Student: The target is a pentapeptide repeat-containing protein from Cetobacterium.

Target sequence: MYFEEDIIGINLEDKTIFSKEIVKTNFEKCSFNNVTFSDCEFEEVVFEKCKFDSVKLDNVKLNGVTFKNCEFKNVNFSKISKFIIDFKIIDSFIKFCIFDDLELDDLEFLKNEFESCTFQKCSLKKSKFNNSNFKDTVFYECNLEKSDLSDCSSLEIDVMNNRTKGAKVSIDLALNIVKKLGLKIV

Starting minibinder: MSEERRRARAAAQAIKNQAFSELLLIPDDDDDDDGDGDEARRIRRRRRELMRIFEAASDYLRNN

All structures and binding outcomes here are computational predictions, with nothing measured.

The first trial is L23D/L24V/I26K/P27N. Binder Leu23 and Leu24 rest against target Met1 and Ile17, respectively. The backbones of Leu23 and Ile26 hydrogen-bond to target Lys20, which binder Pro27 grazes.

Tutor: Predicted affinity decreases sharply, and no reliable binding mode emerges. Putting a charge at 23 and shortening 24 may spoil hydrophobic packing.

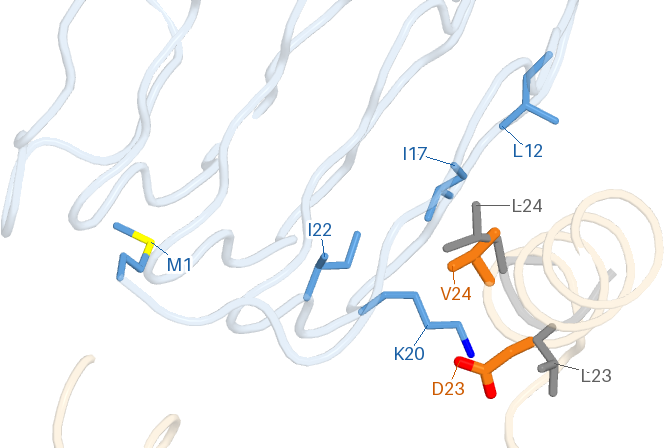
L24V and L23D near target Met1, Ile17 and Lys20, with old side chains gray, new ones orange and target residues blue. Here and below, any dashes link polar atoms that lie close in one sampled model; some don't hold up in repeat predictions, and the text doesn't count them.

Student: What about N17R/S21A/D31Q/S58V? Binder Asn17 hydrogen-bonds to the target's Ile8 backbone and touches its Ile10. Ser21 skims target Ile10 and Leu12, Ser58 skims target Glu5, and Asp31 has no lasting partner.

Tutor: Predicted affinity increases, making this the parent sequence. Arg17 keeps the hydrogen bond and adds target Gly9, while Gln31 brushes target Phe18. Ala21 and Val58 settle against target Ile10 and Glu5, so nonpolar groups may fit there better than serine hydroxyls.

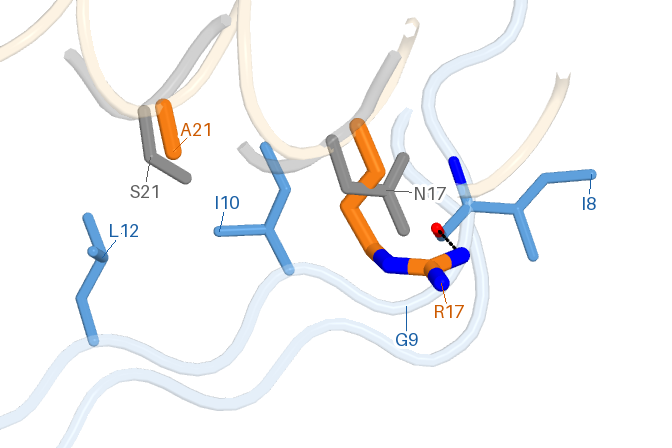
N17R and S21A beside target Ile8, Gly9, Ile10 and Leu12.

Student: Next is K16N/L25N/D28R/F54M. Binder Lys16 forms a salt bridge with target Glu5 and hydrogen-bonds to the target's Asp6 backbone. Leu25 meets target Lys15, Asp28 grazes target Ser19 and Lys20, and Phe54 covers target Phe3, Glu5 and Ile7.

Tutor: This is far inferior by the score, with no dependable pose. Losing the salt bridge and the aromatic ring could both matter.

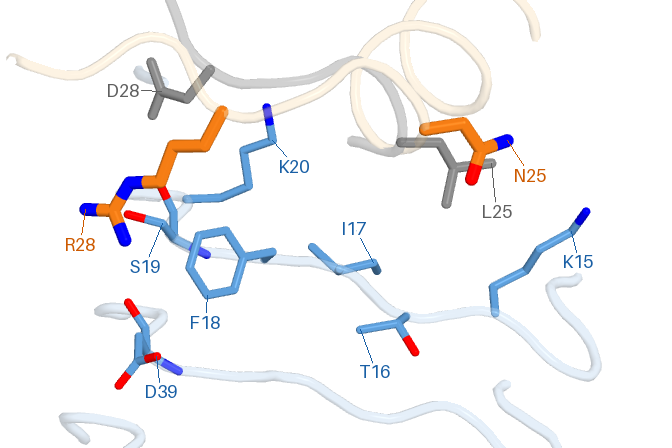
D28R and L25N overlaid on the parent pose, near target Lys15, Ser19 and Lys20.

Student: And K16V/V58A? Both original binder residues contact target Glu5.

Tutor: Predicted affinity decreases steeply, leaving the placement uncertain. Valine cannot form a salt bridge and alanine offers less surface, so both mutations probably loosen the hold on that glutamate.

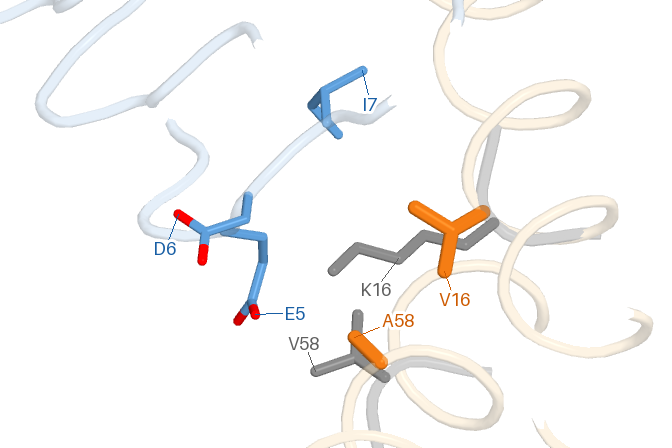
K16V and V58A by target Glu5, Asp6 and Ile7.

Student: How does K16R/Q31W/M51K/R62Y fare? Binder Lys16 and Arg62 both pair with target Glu5, Gln31 brushes target Phe18, and Met51 lies against target Phe3.

Tutor: It is much inferior by the score and yields no convincing complex. Position 16 stays positive, but 62 loses its charge, and lysine at 51 may suit a phenyl ring poorly.

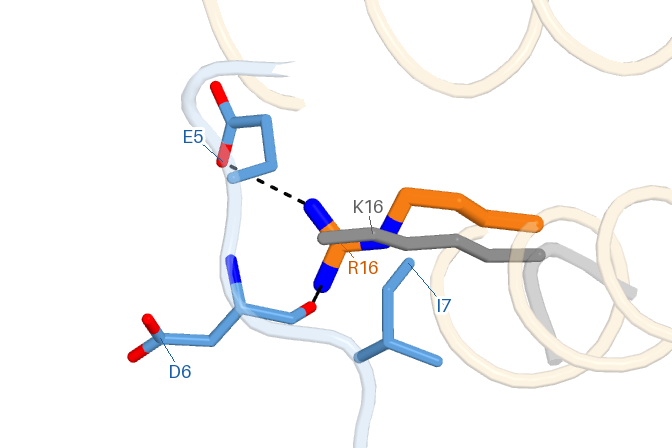
K16R with target Glu5, Asp6 and Ile7.

Student: Consider K16R/F20L/A21S/L23Q. Binder Lys16 holds target Glu5, and Phe20 sits among target Phe3, Ile7, Ile10 and Phe27. Ala21 touches target Ile10, and Leu23 touches target Met1 and Phe3.

Tutor: A large decrease in predicted affinity follows, without a trustworthy pose. Polar groups at 21 and 23 may disrupt the hydrophobic face, or arginine may miss lysine's geometry.

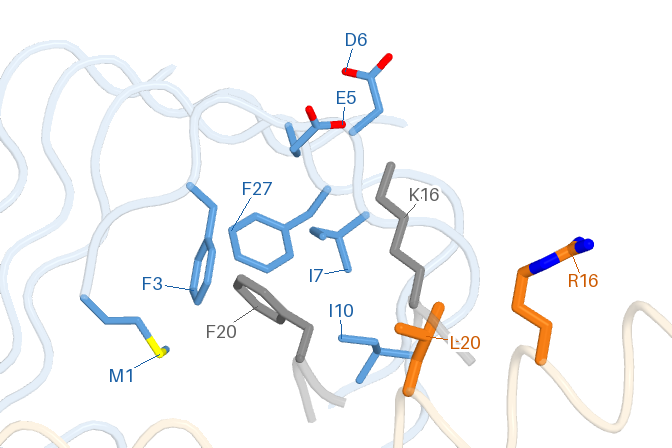
F20L and K16R superposed on the parent pose, near target Phe3, Glu5 and Ile7.

Student: What of F20R/L23Q/F54L/R62K? Binder Phe20, Leu23 and Phe54 all contact target Phe3, while Arg62 pairs with target Glu5.

Tutor: By the score it is far inferior, and its binding mode is unresolved. Burying arginine among hydrophobic side chains is plausibly costly, although the other mutations could contribute.

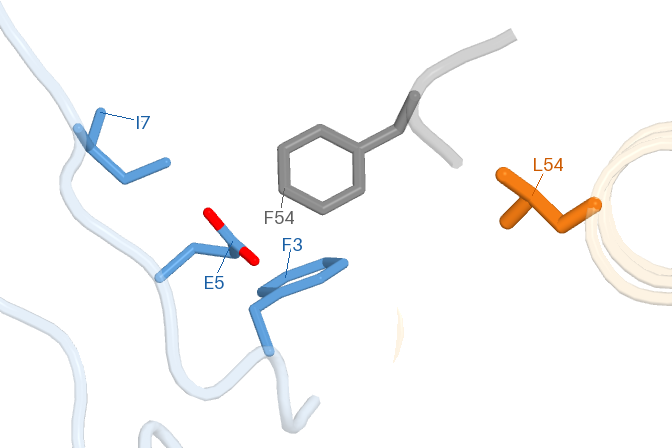
F54L placed on the parent pose, beside target Phe3, Glu5 and Ile7.

Student: Then comes R17N/L25V. Binder Arg17 spans target Ile8, Gly9 and Ile10, and Leu25 leans on target Lys15.

Tutor: Predicted affinity is essentially unchanged, so the parent sequence stays. Asn17 retains the hydrogen bond to target Ile8, and Val25 still reaches target Lys15. Binder Gln13 gains a bond to the target's Asp6 backbone, while binder Phe20 and Phe54 lose target Ile10 and Ile7, respectively. These shifts may cancel out.

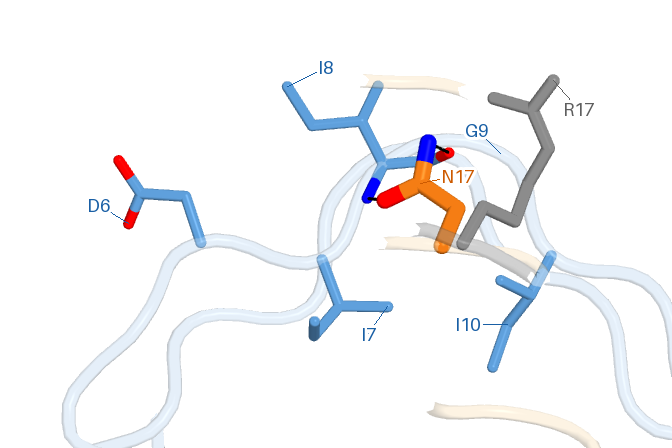
R17N alongside target Ile8, Gly9 and Ile10.

Student: How about L23F/L24G/L25Q/R47Y? Binder Leu23 contacts target Met1 and Phe3, Leu24 contacts target Met1, Ile17 and Ile22, and Leu25 contacts target Lys15. Arg47 makes no consistent contact.

Tutor: Predicted affinity decreases greatly, and the binder finds no clear position. Glycine removes a well-packed side chain and may also destabilize the first helix.

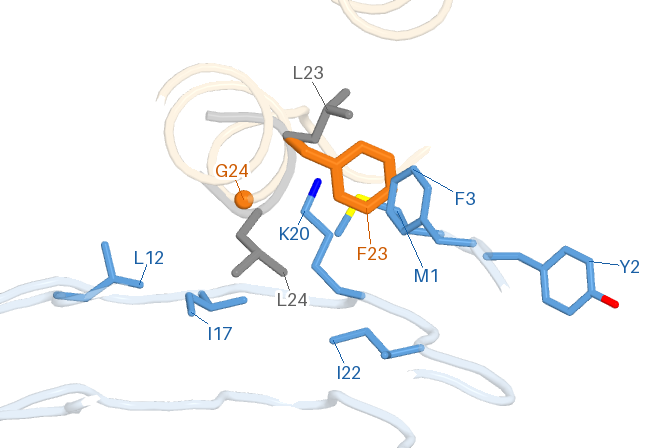
L23F and L24G mapped onto the parent pose, near target Met1, Phe3, Ile17 and Ile22.

Student: What happens with F20A/D28N? Binder Phe20 fills the space by target Phe3, Ile7, Ile10 and Phe27, and Asp28 only skims target Ser19 and Lys20.

Tutor: The pair is superior by the score and becomes the parent sequence. Ala20 keeps target Phe3 and Ile7, and binder Leu24 now reaches that Phe3 too. Asn28 hydrogen-bonds to target Lys20 and the backbone of target Phe18 and Ser19. Alanine may let the helix reseat, and asparagine can donate hydrogen bonds where aspartate cannot, but their contributions are inseparable here.

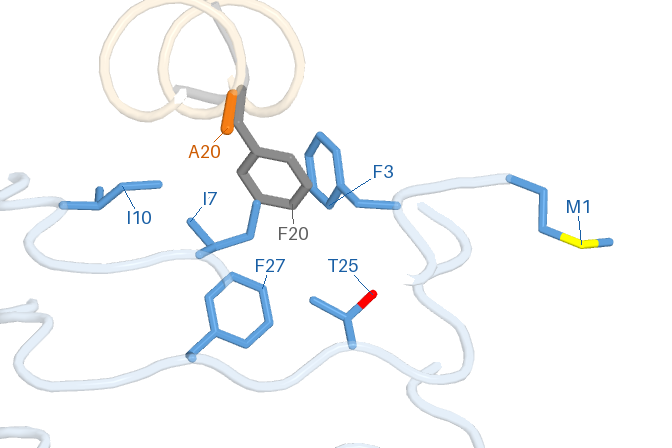
F20A amid target Phe3, Ile7, Ile10 and Phe27.

Student: Take R17N/L23V/L24M/R47F. Binder Arg17 lies along target Ile8 to Ile10, Leu23 meets target Tyr2 and Phe3, and Leu24 meets target Phe3, Ile17 and Ile22. Arg47 grazes target Tyr2.

Tutor: Predicted affinity decreases markedly. Asn17 keeps only target Ile8, and Val23 trades target Tyr2 for Met1, which binder Phe47 also touches. Met24 adds target Phe27. With so much packing retained, the contacts hardly explain a loss this large.

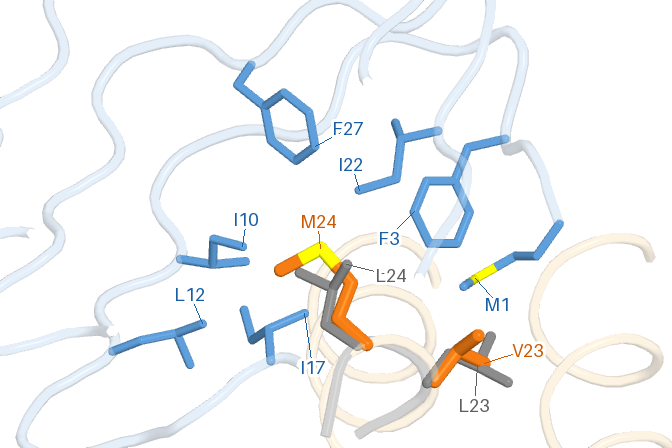
L24M and L23V near target Met1, Phe3, Ile17 and Phe27.

Student: And A8G/Q18D/I26L/M51E? Binder Ala8 and Gln18 have no regular target partners, Ile26 bonds through its backbone to target Lys20, and Met51 rests on target Tyr2.

Tutor: Here predicted affinity increases, and all four mutations enter the parent sequence. Gly8 and Asp18 remain without steady contacts, and Leu26 preserves the backbone bond. Glu51 both packs against target Tyr2 and hydrogen-bonds to it, a plausible but unisolated source of the gain.

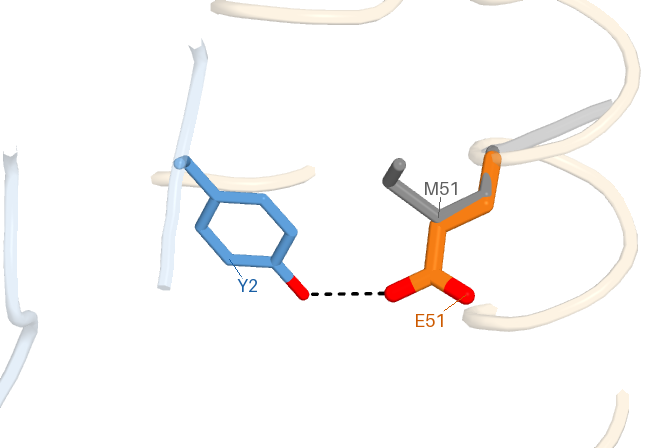
M51E next to target Tyr2.

Student: What does K16H/L23T do? Binder Lys16 engages target Glu5 and Asp6, and Leu23 sits against target Tyr2 and Phe3.

Tutor: It proves far inferior by the score, with no credible docking arrangement. Histidine is shorter than lysine and mostly neutral, while threonine offers less hydrophobic surface than leucine, so both contacts probably suffer.

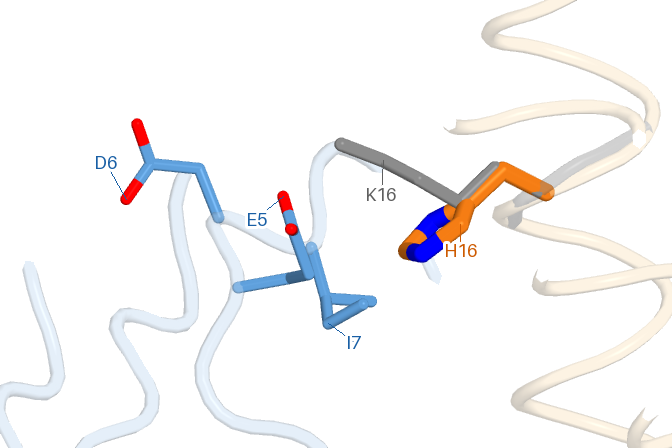
K16H overlaid on the parent pose, by target Glu5, Asp6 and Ile7.

Student: Now R17N/A20F/L26I/E51M, which restores starting residues. Binder Arg17 covers target Ile8 to Ile10, Ala20 touches target Phe3 and Ile7, Leu26 bonds to target Lys20, and Glu51 bonds to target Tyr2.

Tutor: Predicted affinity decreases substantially. Asn17 bonds to target Ile8, Ile26 keeps the backbone bond, and Phe20 adds target Met1, Ile10 and Phe27. However, binder Met51 and Leu23 lose target Tyr2, binder Leu24 swaps target Phe3 for Met1 and Ile22, and binder Leu25 loses target Leu12. The bulky ring may shift the helix, and the lost Tyr2 hydrogen bond may add to the cost.

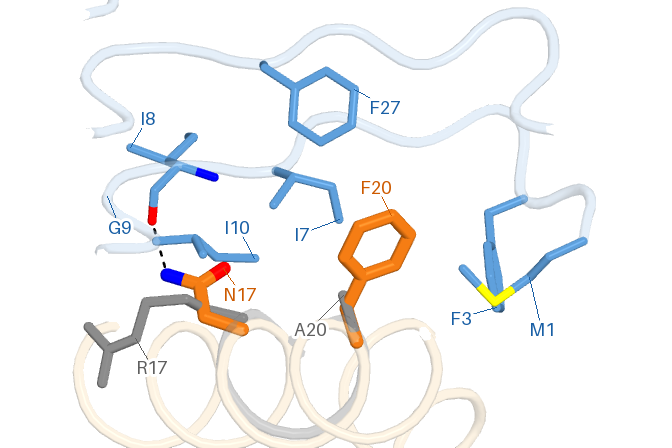
A20F and R17N near target Phe3, Ile7, Ile8 and Ile10.

Student: What about A21E/L24I/L25K/L26M? Binder Ala21 touches target Ile10, Leu24 touches target Phe3 and Ile17, and Leu25 touches target Leu12 and Lys15. Leu26's backbone bonds to target Lys20.

Tutor: This variant is greatly inferior by the score and lacks a well-defined pose. Glu21 would bring charge against target Ile10, and Lys25 might repel target Lys15.

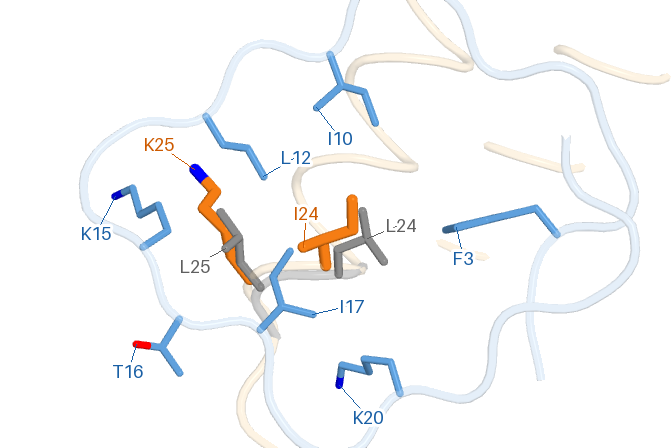
L24I and L25K superposed on the parent pose, near target Phe3, Leu12, Lys15 and Ile17.

Student: Which design comes out best, and what does this target want?

Tutor: The best combines N17R/S21A/D31Q/S58V, F20A/D28N and A8G/Q18D/I26L/M51E. Its modelled interface is confident, and it is far superior to the start by the score.

Final sequence: MSEERRRGRAAAQAIKRDAAAELLLLPNDDQDDDGDGDEARRIRRRRRELERIFEAAVDYLRNN

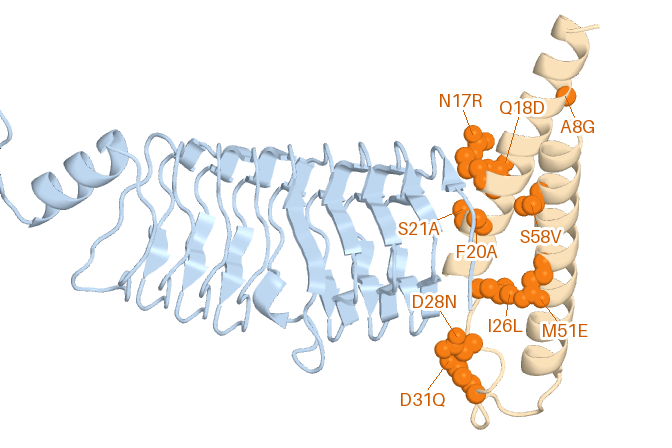
The whole final complex, with the target pale blue, the binder pale orange and side chains changed from the start as orange spheres.

Tutor: The predictions favor a hydrophobic face with polar anchors around it. Binder Leu23, Leu24 and Phe54 gather around target Phe3, with small alanines at 20 and 21 facing target Ile7 and Ile10. Position 25 suits leucine and appears to tolerate valine. Binder Lys16 and Arg62 supply positive charges to target Glu5, with Val58 packed alongside, and Arg17 lies along target Ile8 to Ile10. Binder Glu51 hydrogen-bonds to target Tyr2, while Asn28 and the backbone at 26 hold target Lys20.

The predictions argue against replacing binder Lys16, Leu23 or Leu24, even conservatively, and against putting charges on the hydrophobic face. Extra bulk at 20 adds contacts without evident benefit. Because every trial combines mutations, each of these preferences remains an inference.